Substitutions in a nanobody designed against a Bacillus response regulator

The target was a response regulator from the Bacillus cereus group.

Target sequence: MQKVVLGMKYEPFYKFFLDHFQGDFDICETNINKFEDVNTYVSQYKPEVLIFAEQFLEFEDEDNKDEKIIELIKSLSKNIRVCYMCIRNIDDPFFDQLKELGITDIFYTPEIDMNRIKQQLKKRANKDNVVFYGTTEPIK

Starting nanobody, numbered sequentially rather than by an antibody scheme: QVQLQESGGGLVQPGGSLRLSCAASGTTLSRYLLGWYRQAPGKERELVASIISPDYTYYAESVEGRFTISRDNVKNTLYLQMNSLKPEDTAMYYCRDYVSDSWGQGTQVTVSS

This is the structural model for those sequences.
Amino acid sequence: MQKVVLGMKYEPFYKFFLDHFQGDFDICETNINKFEDVNTYVSQYKPEVLIFAEQFLEFEDEDNKDEKIIELIKSLSKNIRVCYMCIRNIDDPFFDQLKELGITDIFYTPEIDMNRIKQQLKKRANKDNVVFYGTTEPIK
Amino acid sequence: QVQLQESGGGLVQPGGSLRLSCAASGTTLSRYLLGWYRQAPGKERELVASIISPDYTYYAESVEGRFTISRDNVKNTLYLQMNSLKPEDTAMYYCRDYVSDSWGQGTQVTVSS
């Protein structure tokens, strides 16, 4: 089973993902509240997959969220598959930066389907895996 | 921008009940990824209850069995039914919509004889 770090607040999101992923993935035991703590757990567990959602974490610097996410991804081993969840507009230029860093798994949080995420993560990582289920308009 | 407004707080005796409401202006509340938080004086804000998905609701251990979170799709309103209230439930209660990344202004609940 793939080893997964869930970069999200323990309650309720970590528990929700744990309950749905149990039996398919080896979920690392974490208790993360702030985005800035994610790298500590990734360095400790050295997972095959990092799943995080910017809406499920607190950022110390909300005004520089994009820069902080890019810094994290650049600091990660190339062997780690990053699954990024967001509510951004599909036209957000941030996605071009993520694609340049090799991020292939981008999901729209309000349209989350745990079975789709599980099936996606069972497939080999591919540049064509960037998917926005049901997203055509920005969240207002 | 989504604006959330809580109501239904007040002063109540131990063992009493209150129902908090949360309404959005300018748009519709999300159907899921909604929650209630509370903050007592001198304490950190804590999650009380959430609707995460159609089949998953969360309750903090301290309120499980006493509080019920629900959503009325017709009224576009999130509720927190609070029964068997204790002095320890005294706090400012906040509504959260994780999709819009919005918080409400809060409604005070005070449980005192």
């Amino acid at each position: 089973m793939q080893k997964v770090v869930l970069g999200m607040k323990y309650e309720p999101f970590y528990k929700f993902f744990l309950d749905h992923f149990q039996g398919d993935f080896d979920i690392c035991e974490t208790n993360i509240n702030k985005f800035e703590d994610v790298n500590t757990y990734v360095s400790q567990y050295k997972p095959e997959v990092l799943i995080f959602a910017e809406q499920f974490l607190e950022f110390e610097d909300e005004d520089n969220k994009d820069e902080k996410i890019i810094e994290l991804i650049k600091s990660l081993s190339k062997n780690i598959r990053v699954c990024y969840m967001c509510i951004r507009n599909i036209d957000d230029p941030f996605f071009d930066q993520l694609k340049e860093l090799g991020i292939t798994d981008i999901f729209y949080t309000p349209e989350i389907d745990m079975n789709r995420i599980k099936q996606q993560l069972k497939k080999r990582a591919n540049k064509d895996n960037v998917v926005f289920y049901g997203t055509t308009e920005p969240i207002k | 921008q989504v604006q959330l407004q809580e109501s239904g707080g007040g002063l109540v005796q131990p063992g009493g009940s209150l129902r908090l409401s949360c309404a959005a202006s300018g748009t519709t509340l999300s159907r899921y990824l909604l929650g209630w938080y509370r903050q007592a004086p001198g304490k950190e804000r804590e999650l009380v209850a959430s609707i995460i998905s159609p089949d998953y609701t969360y309750y903090a251990e301290s309120v499980e069995g006493r509080f019920t979170i629900s959503r009325d799709n017709v009224k576009n309103t999130l509720y927190l039914q609070m029964n068997s209230l204790k002095p320890e439930d005294t706090a400012m209660y906040y509504c959260r919509d994780y999709v819009s990344d919005s918080w409400g202004q809060g409604t005070q609940v005070t449980v005192s004889s």

All structures and binding outcomes described here were predicted by computation, and none was measured.

The first variant carried L33G, I52V and Y58G, and it ranked worse than the starting nanobody, which remained the working design. Binder Leu33 in CDR1 had rested on target Phe56. In CDR2, Ile52 had covered the target's Pro12, Phe13 and Phe16, while Tyr58 lay against target Pro12 and hydrogen-bonded to Glu11. The variant could not be placed reliably, perhaps because the glycines removed nonpolar surface and loosened the backbone.

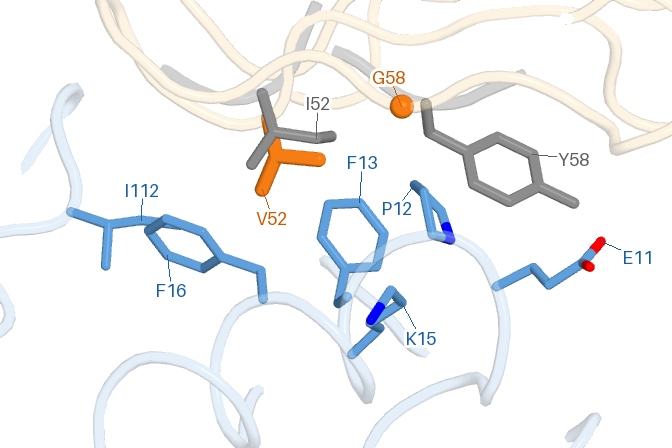
I52V and Y58G near target Glu11, Pro12, Phe13 and Phe16, with old side chains gray, new ones orange and target residues blue. Each close-up shows one of several predicted models, with close polar atoms joined by dashes; the description keeps to bonds found in a majority of the models.

With L33Y, Y56K and D101S, the nanobody scored far below the working design. Serine removed a negative charge close to target Glu62, but lysine replaced a ring that had lain on target Phe16 and hydrogen-bonded to Asp19, and tyrosine added bulk beside target Phe56. No dependable complex emerged, so the cause remained unclear.

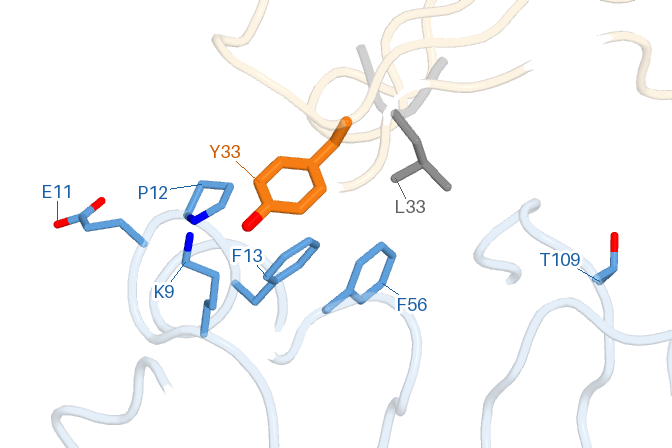
L33Y with target Pro12, Phe13, Phe56 and their neighbors.

The pair S53R and S100I ranked better, and both substitutions entered the working design. Binder Ser53 had only grazed target Phe16, whereas arginine lay against both Phe16 and Ile112. Its long aliphatic stem probably suited this nonpolar patch. Position 100 in CDR3 made no lasting contact before or after, although an indirect contribution could not be excluded.

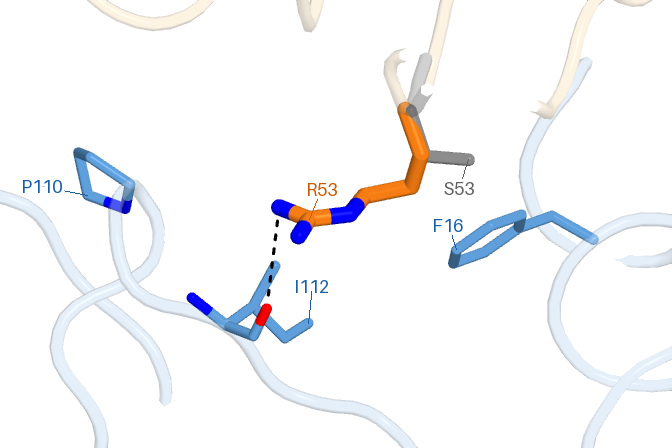
S53R beside target Phe16, Pro110 and Ile112.

Combining Y32F, R53S and Y58V made the modelled interface deteriorate. Without its hydroxyl, binder residue 32 lost a hydrogen bond to the backbone of target Pro110, and the return to Ser53 undid the arginine's packing. Binder Val58 still met target Pro12 but no longer reached Glu11 or Lys15. A contact gained between binder Ile52 and target Phe13 apparently did not compensate.

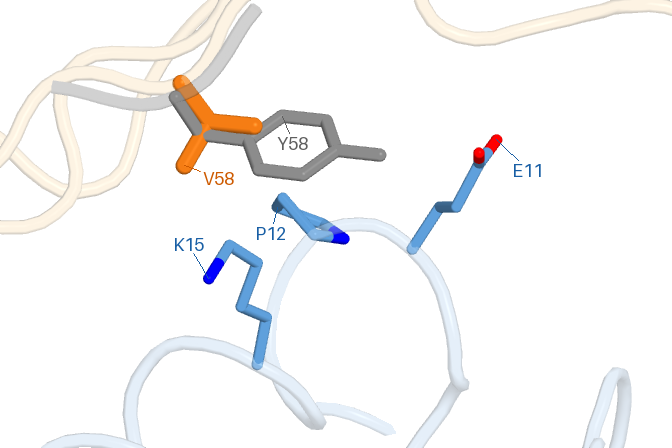
Y58V with target Glu11, Pro12 and Lys15.

A variant bearing Y32E, S50M and V99F ranked far worse. Binder Tyr32 and Val99 had both engaged target Pro110, and binder Ser50 had sat at the edge of target Pro12. A new charge or crowding by the larger side chains might have been responsible, but the variant's placement was too uncertain to tell.

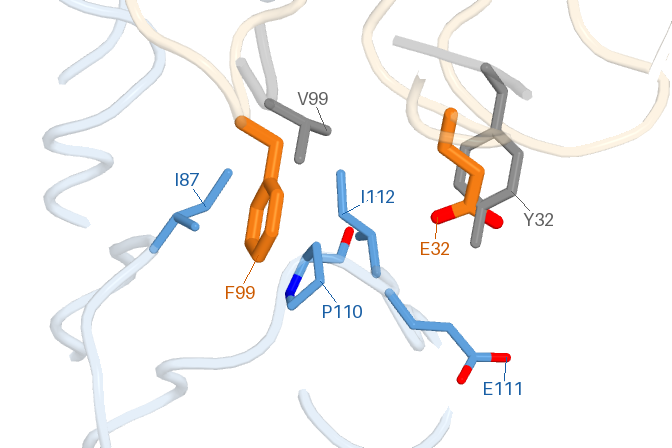
V99F and Y32E near target Ile87, Pro110, Glu111 and Ile112.

L34V, I52V and Y58D together scored far below the working design, with no reliable binding geometry. Binder Leu34 had made no steady contact, while Ile52 had touched target Pro12 and Phe16. Aspartate at binder position 58 would have put a carboxylate where tyrosine had hydrogen-bonded to target Glu11, a plausible source of repulsion.

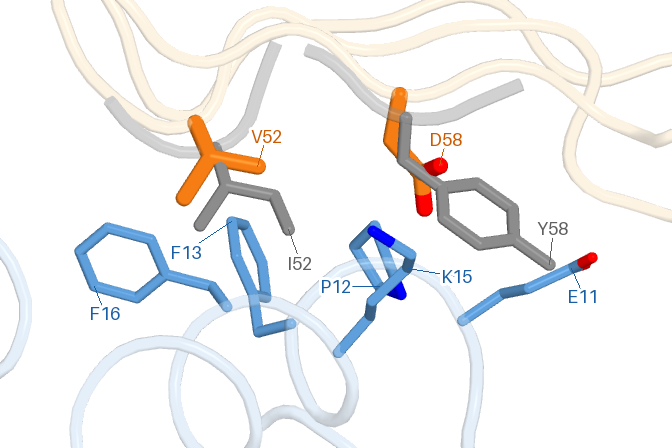
I52V and Y58D with target Glu11, Pro12, Phe13, Lys15 and Phe16.

When L33I, S50H and Y58F were introduced, the design ranked far worse and could not be positioned with confidence. Phenylalanine lacked the hydroxyl that had bonded to target Glu11, histidine added bulk near target Pro12, and isoleucine changed the shape presented to target Phe56. Any of these might have spoiled the fit.

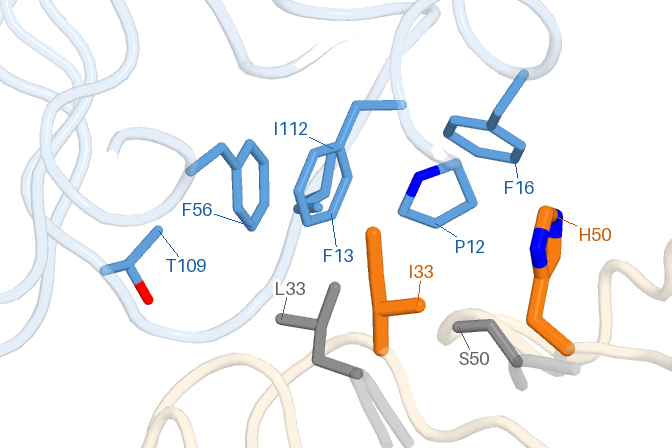
L33I and S50H near target Pro12, Phe13, Phe16 and Phe56.

With L33Y, Y58V and D101R, the modelled interface improved, and all three were carried forward. Binder Tyr33 kept the leucine's contact with target Phe56, added Ile112 and hydrogen-bonded to the backbone of Pro110. In CDR3, where Asp101 had lacked a steady partner, arginine hydrogen-bonded to the backbone of target Glu54, Gln55 and Leu57, lay against Phe59 and formed a salt bridge with Glu62. Its guanidinium group appeared well matched to this acidic loop despite the nearby target Lys65.

Binder Val58 retained only the contact with target Pro12. Elsewhere, framework Tyr37 gained hydrogen bonds to target Lys9 and the Glu11 backbone, while binder Tyr56 parted from target Asp19 and His20. L33Y and Y58V had each appeared in a poorer variant, which suggested that their value depended on context or that D101R outweighed their cost.

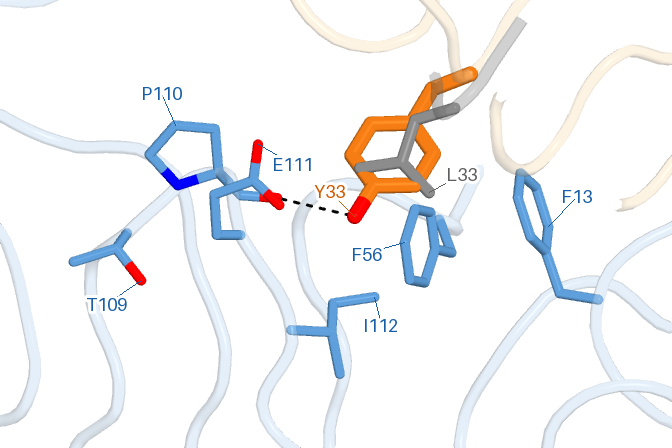
L33Y among target Phe13, Phe56, Pro110 and Ile112.

Y56T and R96K caused the modelled interface to deteriorate sharply. Threonine did not reach target Phe16 as the tyrosine had, and lysine failed to keep the salt bridge from binder Arg96 to target Glu58, despite having the same charge. Binder Tyr37 also lost its hydrogen bonds. New contacts from binder Tyr32 to target Pro110 and Glu111, and from binder Ser50 to target Tyr10, seemed a poor exchange.

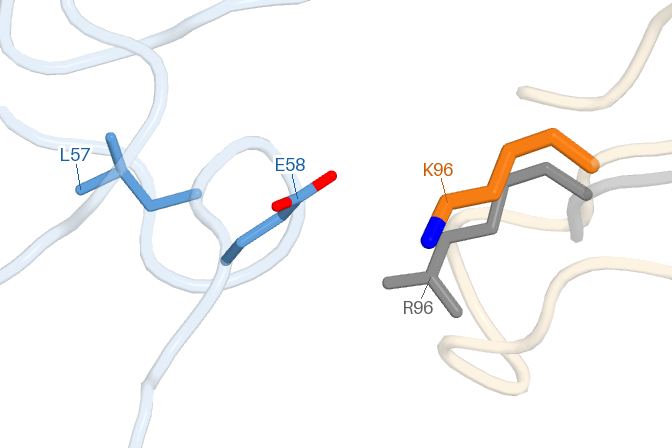
R96K beside target Leu57 and Glu58.

The variant with L29I, I52V and T57I scored above the working design and replaced it. Valine covered target Pro12, Phe13 and Phe16 just as isoleucine had, and binder positions 29 and 57 still made no steady contact. The gains lay elsewhere: binder Tyr32 and Val99 met target Ile139, and binder Tyr56 recovered its hydrogen bond to target Asp19. The loops may have settled differently, since contacts at the substituted sites did not explain the result.

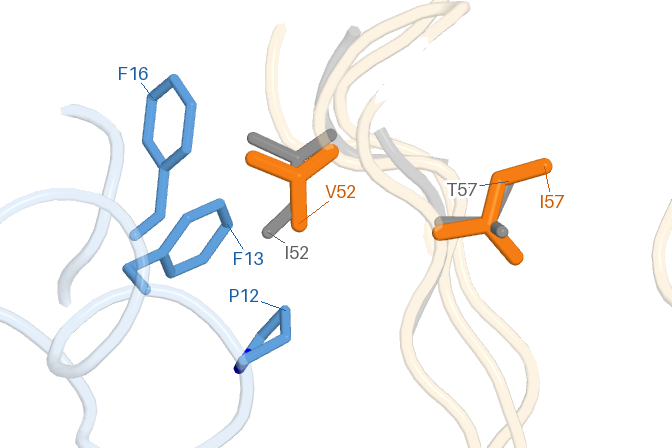
I52V and T57I with target Pro12, Phe13 and Phe16.

Pairing V52D with R101G gave a design that ranked far worse and had no trustworthy placement. Aspartate would have pressed a charge against the target's nonpolar Pro12, Phe13 and Phe16, while glycine removed the side chain that had held the target loop from Glu54 to Glu62. Either could have been costly.

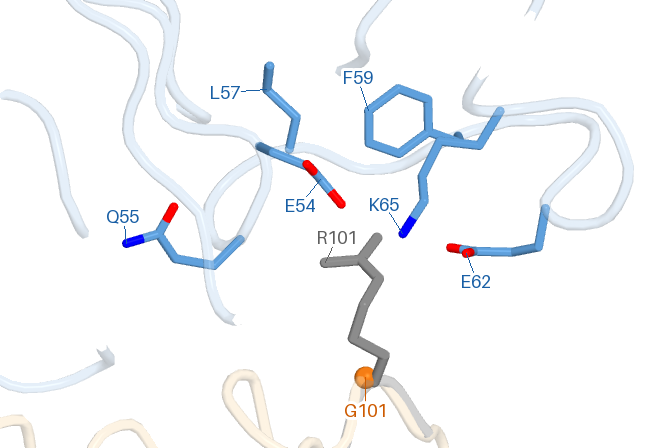
R101G laid onto the earlier design's pose, with target Glu54, Gln55, Leu57, Phe59 and Glu62.

After V58D and R101E, the modelled interface deteriorated greatly. Binder Asp58 left target Pro12 and only brushed Lys15. Binder Glu101 formed a salt bridge with target Lys65, but it faced the like charge of Glu62 and could not donate the arginine's hydrogen bonds. Binder Tyr98 also lost a hydrogen bond to target Glu58.

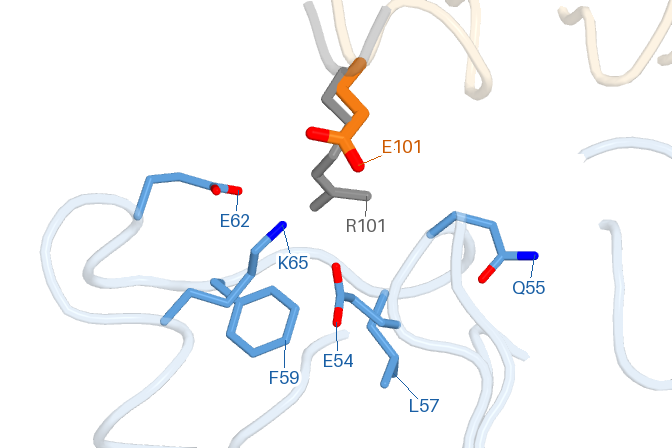
R101E near target Glu54, Leu57, Phe59, Glu62 and Lys65.

Y33I, V58I and R101K scored far below the working design. Binder Ile33 packed among target Phe13, Phe56 and Ile112 but lost the hydrogen bond to Pro110, while binder Ile58 kept the contact with target Pro12. Of the arginine's interactions, binder Lys101 retained only the unfavorable proximity to target Lys65. As at position 96, positive charge alone seemed insufficient, perhaps because lysine lacks the broad, flat array of donors in a guanidinium group.

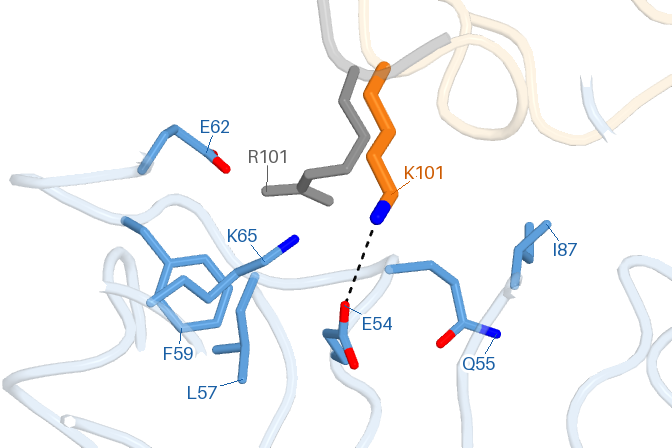
R101K with target Glu54, Gln55, Leu57, Glu62 and Lys65.

A variant containing Y32N and Y56G ranked far worse. Asparagine gave up the ring's contact with target Ile139, and glycine scarcely met target Phe16 and had no hydrogen bond to Asp19. Binder Arg53 gained a bond to the backbone of target Ile112, but binder Val99 and Arg101 lost their packing on target Ile139 and Phe59, respectively. The tyrosines may therefore have helped to seat other parts of the interface.

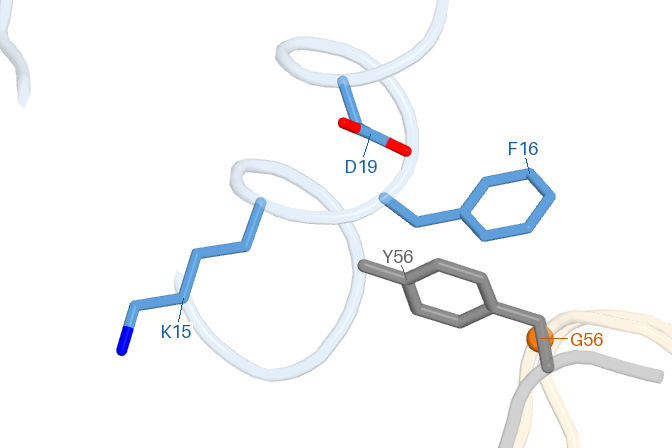
Y56G beside target Lys15, Phe16 and Asp19.

With S30G, V52I and R101E, the modelled interface deteriorated severely, and the nanobody docked differently. Binder residue 52 moved from target Pro12, Phe13 and Phe16 to Gln55, Phe56 and Ile87, while binder residue 101 left the acidic loop for target Phe16 and His20. Position 30 made no steady contact in either case. Because Ile52 had been tolerated earlier, the charge reversal was the likeliest cause.

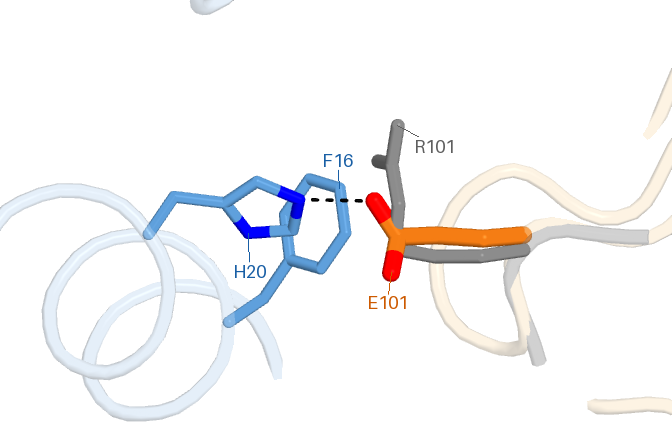
R101E with target Phe16 and His20, the old binder laid onto the new pose.

The CDR3 substitutions R96N, Y98N and R101F scored far below the working design and yielded no convincing complex. They removed the side chains that had formed salt bridges with target Glu58 and Glu62, along with a tyrosine that had rested on target Phe13 and hydrogen-bonded to Lys9 and Glu58. Short amides and a nonpolar ring probably could not rebuild that network.

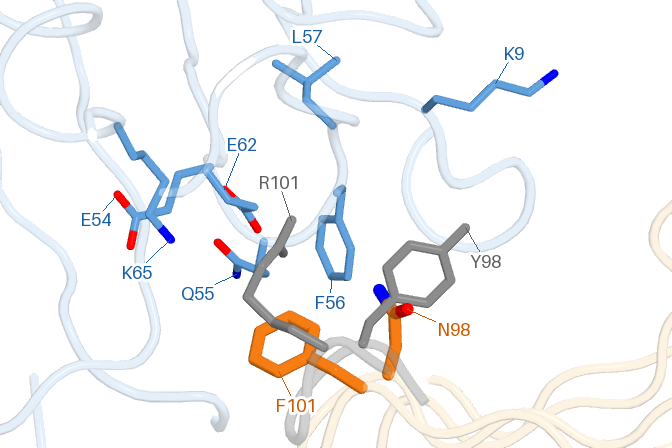
R101F and Y98N near target Lys9, Glu54, Phe56 and Glu62.

Y98F, I100T and R101P ranked far worse, and the binding orientation changed. Binder Phe98 lay among target Phe13, Phe16, Phe17, Phe56 and Ile112, without the tyrosine's hydrogen bonds. Binder Pro101 kept none of the arginine's contacts, and residue 100 still had no steady partner. Broader nonpolar packing apparently did not make up for the lost polar anchors.

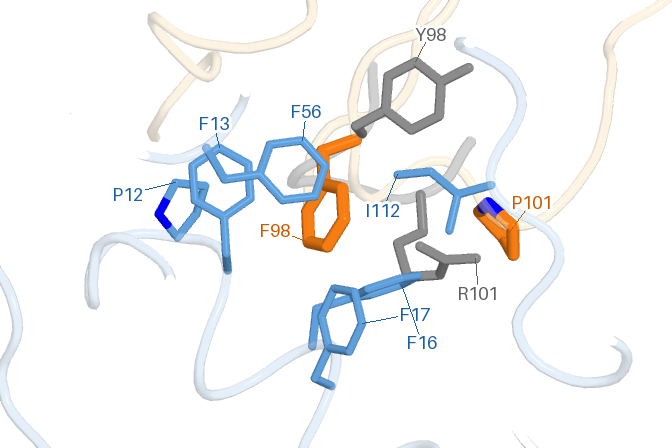
Y98F and R101P with target Phe13, Phe16, Phe17 and Phe56, the old binder laid onto the new pose.

The best design overall carried L29I, L33Y, I52V, S53R, T57I, Y58V, S100I and D101R. It ranked far better than the starting nanobody, and its interface was predicted with confidence.

Final sequence: QVQLQESGGGLVQPGGSLRLSCAASGTTISRYYLGWYRQAPGKERELVASIVRPDYIVYAESVEGRFTISRDNVKNTLYLQMNSLKPEDTAMYYCRDYVIRSWGQGTQVTVSS

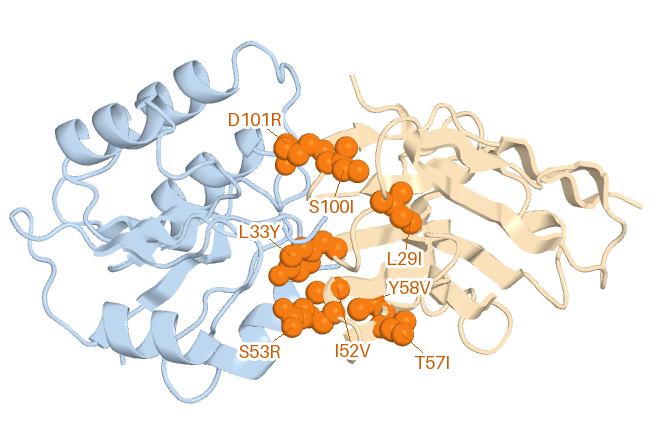
The whole final complex, with the target pale blue, the binder pale orange and side chains that differ from the start as orange spheres.

The predictions favored a binder that covered the target's nonpolar surface while anchoring CDR3 to its acidic loop. On the nonpolar side, this meant a compact aliphatic residue at binder position 52 against target Pro12, Phe13 and Phe16, with binder Leu47, Ser50 and Val58 around the proline and binder Arg53 and Tyr56 on target Phe16. Tyrosines suited sites that offered both packing and a hydrogen bond: binder Tyr33 at target Phe56 and Pro110, binder Tyr37 at target Lys9, binder Tyr56 at target Phe16 and Asp19, and binder Tyr98 at target Phe13, Lys9 and Glu58. Binder Tyr32 and Val99 extended the packing to target Ile139.

At the acidic loop, the predictions favored arginine at binder position 96 for target Glu58, and at position 101 for target Glu62 and the loop backbone. Every variant that replaced Arg101 ranked far worse, although substitutions always came in groups, so each individual preference remained an inference. The predictions weighed against lysine in place of either of these arginines, acidic residues at binder positions 52, 58 and 101, and small side chains in place of the tyrosines at 56 and 98.